# Reviewing a nanobody against a G39P helicase inhibitor domain

The nanobody covers a mostly helical surface near the N-terminus of its target, a replicative helicase inhibitor G39P N-terminal domain-containing protein from unclassified Caudoviricetes. The patch combines nonpolar side chains with an arginine and a glutamate. All structures and binding effects here are computed, not measured.

Target: MTPPEVVRLLAIIATFDNRRVEESTIAAWSAVFDGTPWTFEECRQAVIRHARDSTDYLQPAHVIRGARIVRDEAERDERRQRALNPPPREVGVPKPENFDALVKQAQEEARAARSTG

Starting nanobody: QVQLQESGGGLVQAGGSLRLSCAASGRTYLIDPMGWFRQAPGKEREFVATVNWSGSNTVYADFVKGRFTLSRDNAKNMVYLQMNSLKPEDTAVYYCGAQNVLSDFDPGGEYDYWGQGTQVTVSS

Folding the sequences together gives this model.
């Protein structure tokens, strides 16, 4: 999470427990989340989940563990949905006799898309 | 508690380039996103481009797509607008704007902080 995202998260947390959010609070939480892979949305859902399930004072570690759980549940649900509604199968075609021509055509289409984008 | 200052405006020939800079000072962790707007004489202020803190969400107005590039340097609290292939219709006062993170989550929404503007004049 970026420092502005940490500010947004702390504002949400403060609605539950009325904690003070000072520059030192923002700096400490930003340092904890620096280099972590969790998105703001995953962390926001972790905060709401903690508020639903616990009366413990919310610590950064609760958010990190909760964000991991949120991601793991989302990935499990995505695997389930893909199994129920698989994407159109891309038929694995063995390398065709004109494979080099197909690669060249794809490269030309990609260059054209970049030049117009 | 946030102040924005633009620089880099001036006079340039059609087809030329300019780079605008916006310096943010004060409590810069309170602002996201930051962006550029412009106002030509007798016209309303119009959206040009916006970028979030990480640079992962960058939005351009359709009329500037492909000619302008928005970037930021968070270590310096700077946002840059590289303007290429300038046209006379790009002549305007360019304003840096920013949203307060606590009041708005929509890059297309209202902006809370503004600079004083920098003049860009493109001669034919």
């Amino acid at each position: 999470m970026t420092p502005p995202e940490v500010v947004r998260l702390l504002a949400i947390i403060a609605t539950f427990d009325n904690r003070r959010v000072e520059e030192s609070t923002i700096a400490a939480w930003s340092a904890v989340f620096d280099g972590t892979p969790w998105t703001f949305e995953e962390c926001r859902q972790a905060v709401i989940r903690h508020a639903r399930d616990s009366t413990d004072y919310l610590q950064p570690a609760h958010v990190i563990r909760g964000a991991r759980i949120v991601r793991d549940e989302a990935e499990r649900d995505e695997r389930r949905q893909r199994a129920l509604n698989p994407p159109p199968r891309e038929v694995g075609v063995p390398k065709p006799e004109n494979f080099d021509a197909l690669v060249k055509q794809a490269q030309e289409e990609a260059r054209a898309a970049r030049s117009t984008g | 508690q946030v102040q924005l200052q633009e620089s880099g405006g001036g006079l340039v020939q059609a087809g030329g380039s300019l780079r605008l800079s916006c310096a943010a000072s004060g409590r810069t962790y309170l602002i996201d996103p930051m962006g550029w707007f412009r106002q030509a004489p007798g016209k309303e202020r119009e959206f040009v481009a916006t970028v979030n803190w990480s640079g992962s969400n960058t939005v351009y107005a359709d009329f500037v797509k492909g000619r302008f590039t928005l970037s930021r340097d968070n270590a310096k609290n700077m946002v840059y607008l590289q303007m290429n292939s300038l046209k006379p219709e790009d002549t305007a006062v360019y304003y840096c704007g920013a949203q307060n993170v606590l009041s708005d989550f929509d890059p297309g929404g209202e902006y809370d902080y503004w600079g004083q503007g920098t003049q860009v004049t493109v001669s034919s």

Numbering runs sequentially along each chain, not by an antibody scheme. Each candidate is compared with the parent sequence, the best design so far.

## Pro32, Gln102 and Trp105

The first candidate has proline in place of Asp32, glutamine in place of Leu102 and tryptophan in place of Phe105. In CDR1, Asp32 touches target Pro4 and forms a salt bridge with Arg8. In CDR3, Leu102 meets target Val7 and Phe105 meets target Arg8.

With these changes, predicted binding weakens greatly. No reliable pose emerges, though removing the bridging acid may contribute.

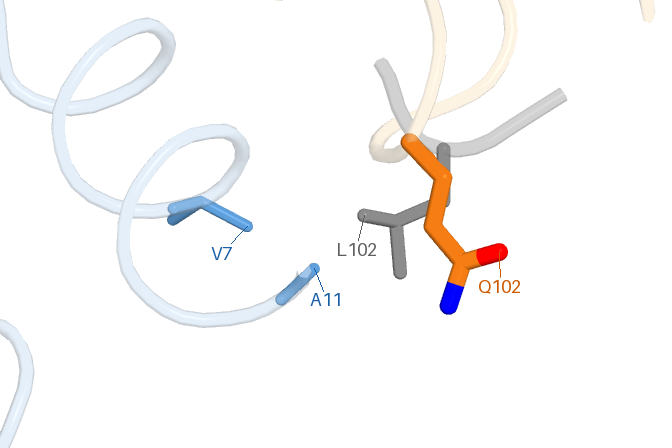
Glutamine in place of Leu102, overlaid on the parent pose near target Val7 and Ala11, with the old side chain gray, the new orange and target residues blue. Here and below, any dashes link polar atoms that lie close in one sampled model; the description keeps to bonds found in a majority of the models.

## Leu29, Phe53 and Arg102

Leucine replaces Tyr29, phenylalanine replaces Trp53 and arginine replaces Leu102. Tyr29, in CDR1, touches target Val7, Glu23 and Ile26, hydrogen-bonding to the glutamate. Trp53, in CDR2, covers target Thr2, Pro3 and Pro4, while Leu102 meets target Val7.

The binder likely ranks far below the parent sequence. Its placement is uncertain, and no single change can be blamed.

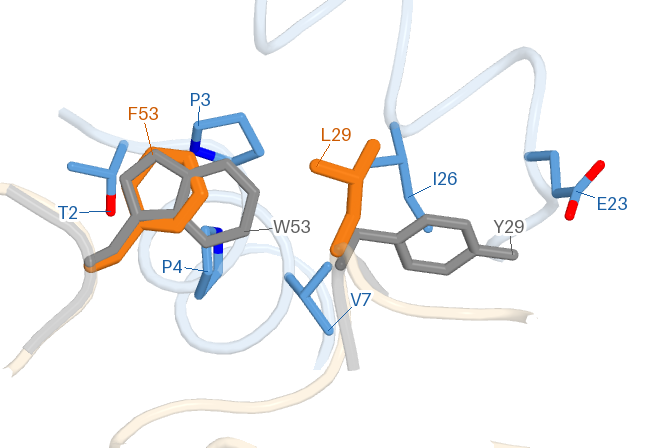
Leu29 and Phe53 overlaid on the parent pose, near target Pro3, Pro4, Glu23 and Ile26.

## Arg29, Thr101 and Gln105

Arginine replaces Tyr29, threonine replaces Val101 and glutamine replaces Phe105. Tyr29 lies against target Val7, Glu23 and Ile26, and Phe105 against target Arg8. Val101, in CDR3, touches target Pro4, Val7 and Arg8, with a backbone hydrogen bond to the last.

When you put these into the binder, predicted affinity rises, and this candidate becomes the parent sequence. In a shifted pose, Arg29 contacts target Pro3, Ile26 and Ala27, Thr101 keeps valine's neighbors, and Gln105 hydrogen-bonds to target Arg8. Binder Leu30 reaches target Val7, while Asp32 loses its salt bridge. The new contacts may outweigh that loss, but the credit belongs to the combination.

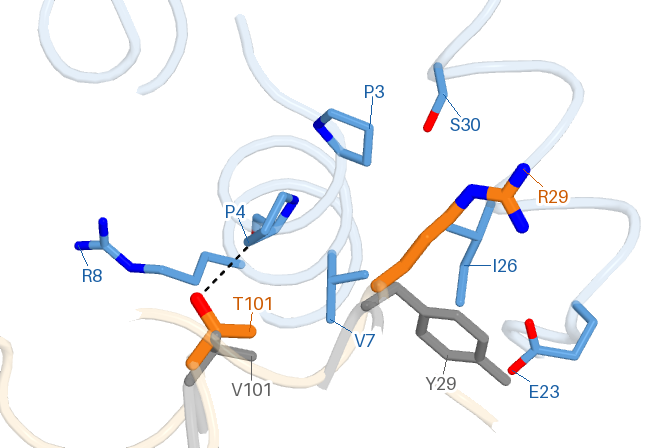
Arginine in place of Tyr29 and threonine in place of Val101, with target Pro3, Val7, Arg8 and Ile26.

## Ile29

This candidate has isoleucine in place of Arg29, which rests on target Pro3, Ile26 and Ala27. With isoleucine, modelled binding weakens sharply. No dependable pose results; a shorter, branched side chain may be unable to span the same surface.

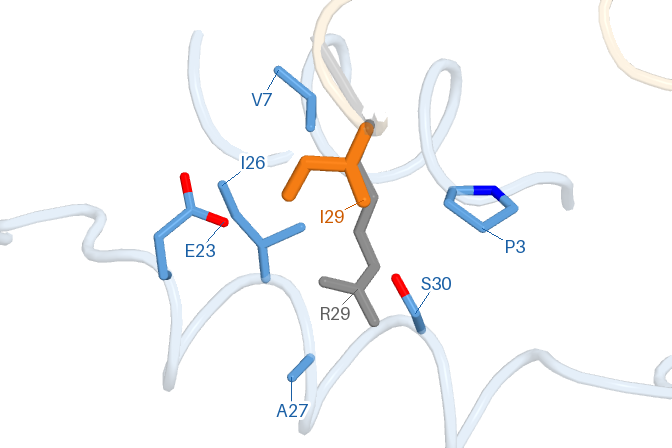
Isoleucine in place of Arg29, overlaid on the parent pose near target Pro3, Ile26 and Ala27.

## His53

Histidine goes in place of Trp53, the cover for target Thr2, Pro3 and Pro4. The binder likely ranks far below the parent sequence. Its contacts are unresolved, but a smaller, more polar ring plausibly offers the prolines less surface.

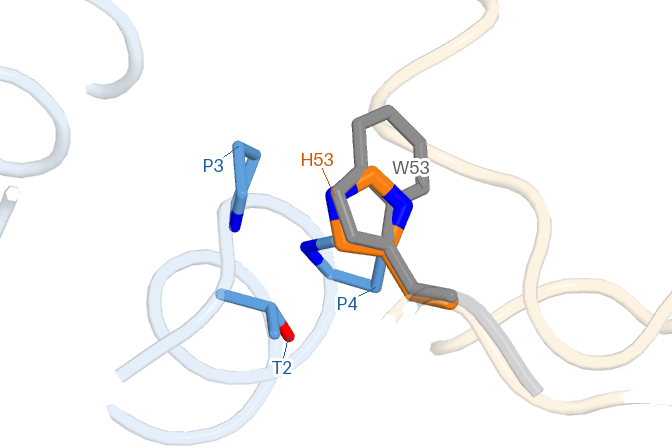
Histidine in place of Trp53, overlaid on the parent pose beside target Thr2, Pro3 and Pro4.

## Lys27, Asn29 and Asn101

Lysine replaces Arg27, the CDR1 salt-bridge partner of target Glu23. Asparagine replaces both Arg29, on target Pro3, Ile26 and Ala27, and Thr101, on target Pro4, Val7 and Arg8.

Computed affinity falls steeply, and the binder cannot be placed reliably. Lysine preserves the charge and short amides may pack poorly, but their effects are not separated.

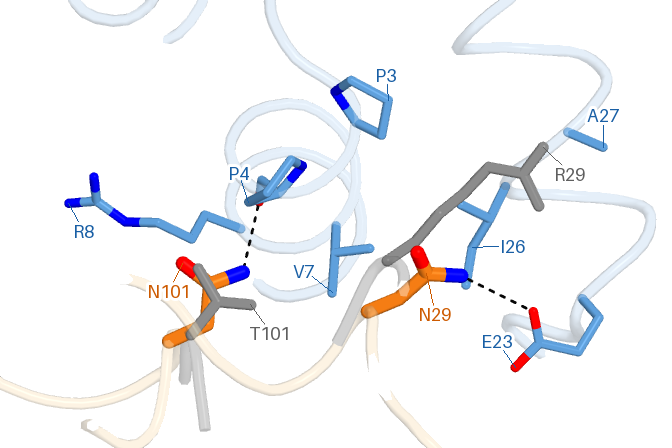
Asparagines in place of Arg29 and Thr101, with target Pro3, Val7, Arg8 and Ile26.

## Tyr101

Tyrosine goes in place of Thr101, which sits against target Pro4, Val7 and Arg8. Predicted binding weakens greatly. No trustworthy pose emerges, and the ring may simply be too large for this spot.

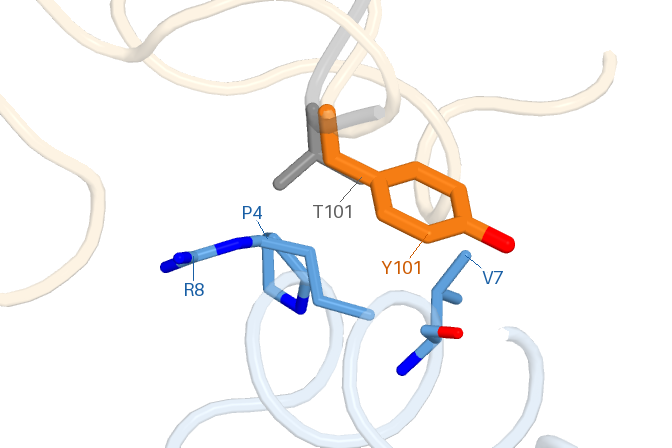
Tyrosine in place of Thr101, overlaid on the parent pose against target Pro4, Val7 and Arg8.

## Ile27, Val31 and Val102

Isoleucine replaces Arg27, and valine replaces Ile31 and Leu102. Arg27 pairs with target Glu23, Ile31 in CDR1 grazes target Pro4, and Leu102 touches target Val7 and Arg8.

With these changes, the binder likely ranks below the parent sequence. Its geometry is uncertain, though isoleucine's inability to form a salt bridge is one possible cost.

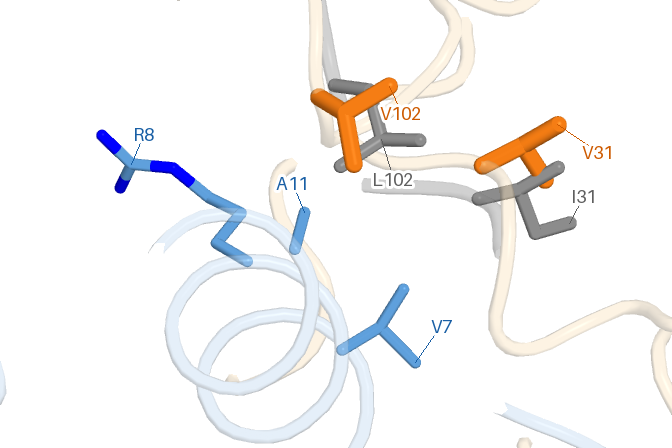
Valines in place of Leu102 and Ile31, with target Val7, Arg8 and Ala11.

## Ser32, Arg53 and Lys105

Serine replaces Asp32, arginine replaces Trp53 and lysine replaces Gln105. Asp32 touches target Pro4, Trp53 covers target Thr2 through Pro4, and Gln105 hydrogen-bonds to target Arg8.

When you put these in, expected affinity falls sharply, with no credible pose. Losing the aromatic ring and adding positive charge near target Arg8 could both matter.

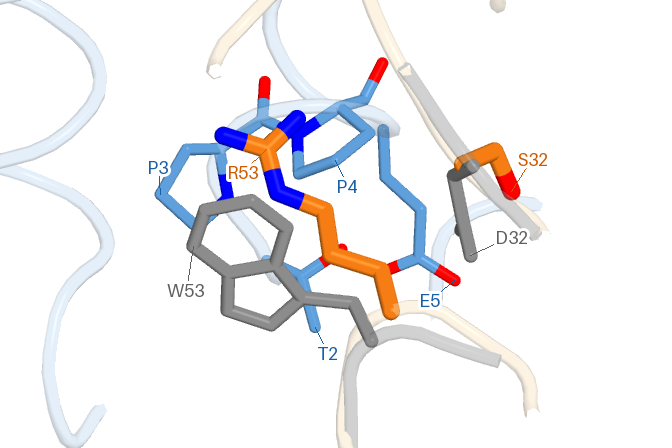
Arg53 and Ser32 overlaid on the parent pose, with target Thr2 through Glu5.

## Tyr27

This candidate has tyrosine in place of Arg27, which leans on target Glu23 and pairs with its charge. Predicted binding weakens. Tyrosine still touches the glutamate, but the pose shifts and Arg29 leaves target Ala27. Contact alone probably cannot replace the salt bridge.

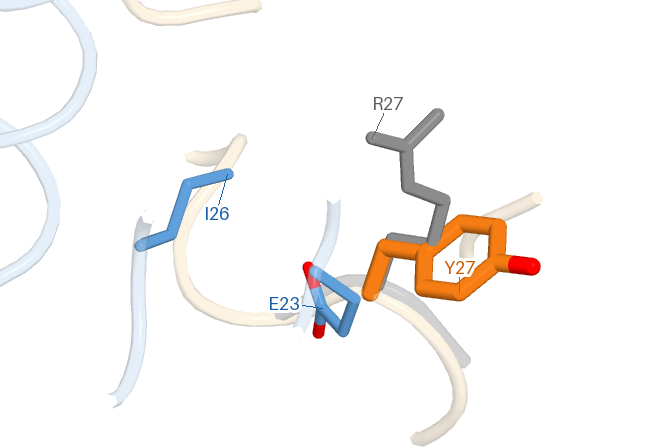
Tyrosine in place of Arg27, with target Glu23 and Ile26.

## Tyr105

Tyrosine goes in place of Gln105, which touches and hydrogen-bonds to target Arg8. The binder likely ranks below the parent sequence. Tyrosine finds no lasting contact, and in the shifted pose Arg29 loses target Ala27 while bridging to target Glu23. The added salt bridge apparently does not repay the losses.

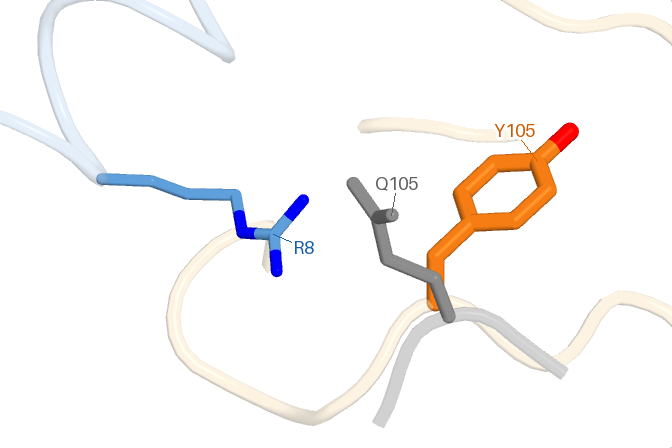
Tyrosine in place of Gln105, with target Arg8.

## Val31

Valine goes in place of Ile31, which only brushes target Pro4. When you put it in alone, predicted affinity rises, and the change is carried forward. Valine is just as marginal at the interface, so contacts do not explain the gain. Its earlier companions, Ile27 and Val102, may have masked the benefit.

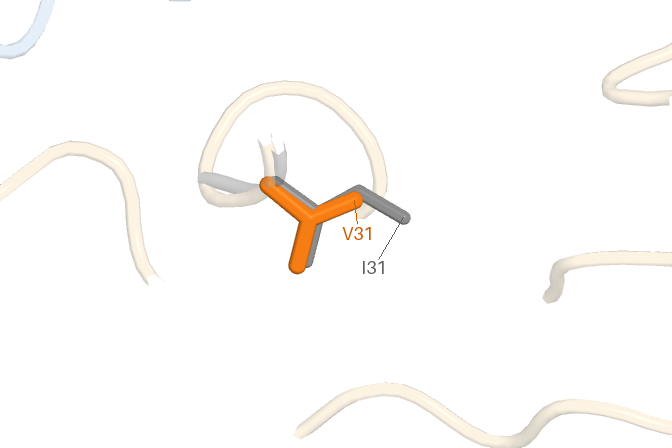
Valine in place of Ile31, with the old binder overlaid on the new pose and no target residue near enough to draw.

## Asn33

Asparagine goes in place of Pro33, a CDR1 residue without consistent target contact. Modelled binding improves, and this becomes the parent sequence. The pose shifts, yet Asn33 makes no regular contact either. Removing proline's backbone constraint might let the loop settle better, though the contacts do not establish this.

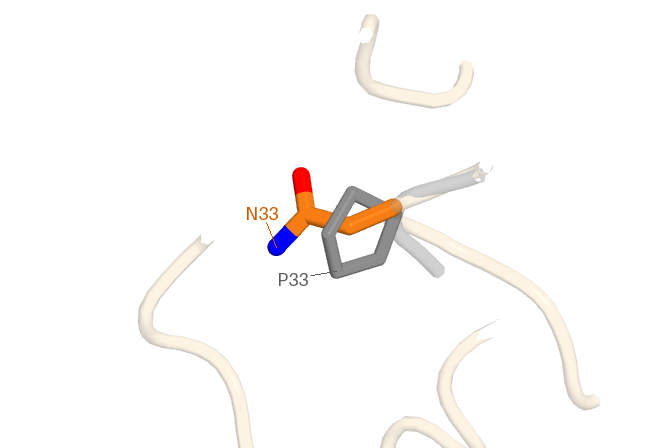
Asparagine in place of Pro33, with no target residue in drawing range.

## Val29

Valine goes in place of Arg29, which spans target Pro3, Ile26 and Ala27. The binder likely ranks far below the parent sequence.

Valine reaches only Ile26. As the pose shifts, target Arg8 gains a salt bridge with binder Asp32 and a backbone hydrogen bond with Thr101, while binder Arg27 and Gln105 lose their packing. As with isoleucine, insufficient reach is a plausible cause.

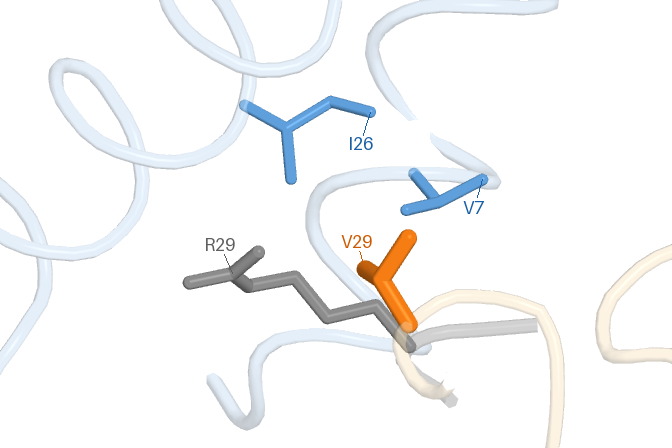
Valine in place of Arg29 near target Val7 and Ile26, with the old binder overlaid on the new pose.

## Tyr27, Met29 and Tyr53

Tyrosine replaces Arg27, paired with target Glu23, and Trp53, over target Thr2 through Pro4. Methionine replaces Arg29, on target Pro3, Ile26 and Ala27.

Computed affinity falls steeply. In a shifted pose, Tyr27 hydrogen-bonds to the backbone of target Glu23, Met29 touches target Glu23 and Ile26, and Tyr53 keeps tryptophan's partners. Losing the salt bridge and part of Arg29's footprint may both contribute.

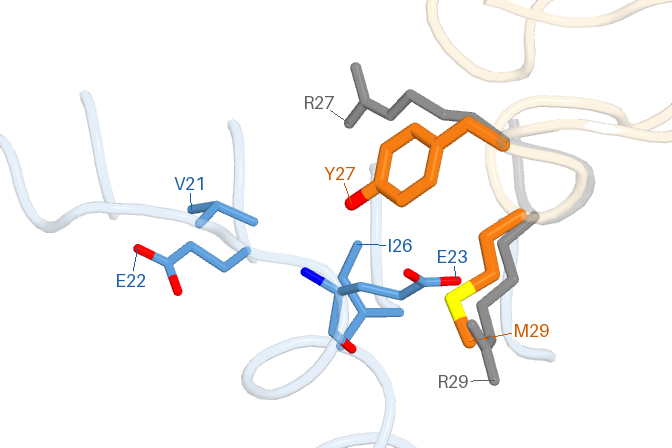
Met29 and Tyr27 near target Glu23 and Ile26, with the old binder overlaid on the new pose.

## Tyr29, Val101 and Tyr105

Tyrosine replaces Arg29, on target Pro3, Ile26 and Ala27, and Gln105, on target Arg8. Valine replaces Thr101, which touches target Pro4, Val7 and Arg8 and now hydrogen-bonds to that arginine.

Predicted binding weakens greatly, leaving no convincing pose. Two changes restore starting residues, possibly undoing the earlier joint gain, and Tyr105 is already unfavorable alone in an earlier parent.

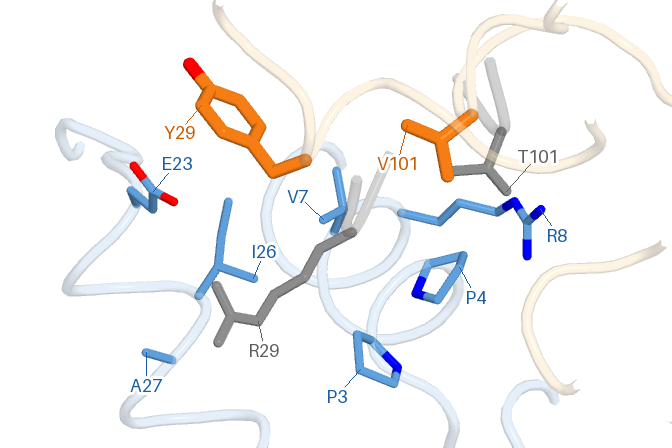
Tyrosine in place of Arg29 and valine in place of Thr101, with target Pro3, Val7, Arg8 and Ile26.

## The resulting design

The best design carries Arg29, Val31, Asn33, Thr101 and Gln105. It is predicted to bind far better than the start, with a confidently modelled interface.

Final nanobody: QVQLQESGGGLVQAGGSLRLSCAASGRTRLVDNMGWFRQAPGKEREFVATVNWSGSNTVYADFVKGRFTLSRDNAKNMVYLQMNSLKPEDTAVYYCGAQNTLSDQDPGGEYDYWGQGTQVTVSS

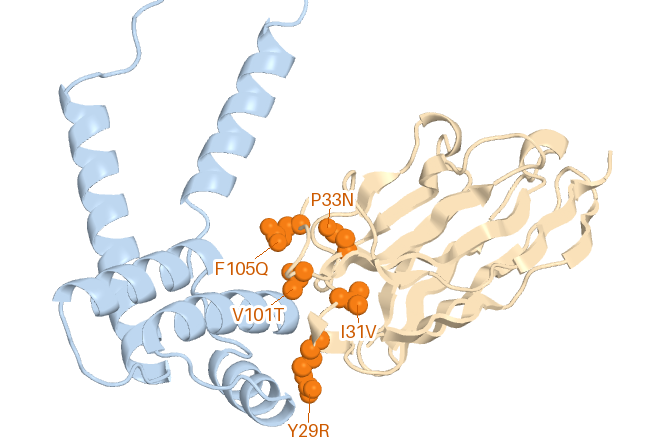
The final complex, with the target pale blue, the binder pale orange and side chains that differ from the start as orange spheres.

The predictions favor arginine at binder position 27 to pair with target Glu23, another at 29 to span target Pro3, Ile26 and Ala27, and tryptophan at 53 over target Thr2 through Pro4. Around target Pro4, Val7 and Arg8, they favor a binder combining compact Thr101, nonpolar Leu102 and polar Gln105, with Asp32 also in contact. Val31 and Asn33 each help despite little or no contact.

They disfavor short branched side chains at 29, histidine at 53, and tyrosine at 27, 101 or 105. An extra salt bridge is no assurance of better predicted binding when existing packing is lost along the way.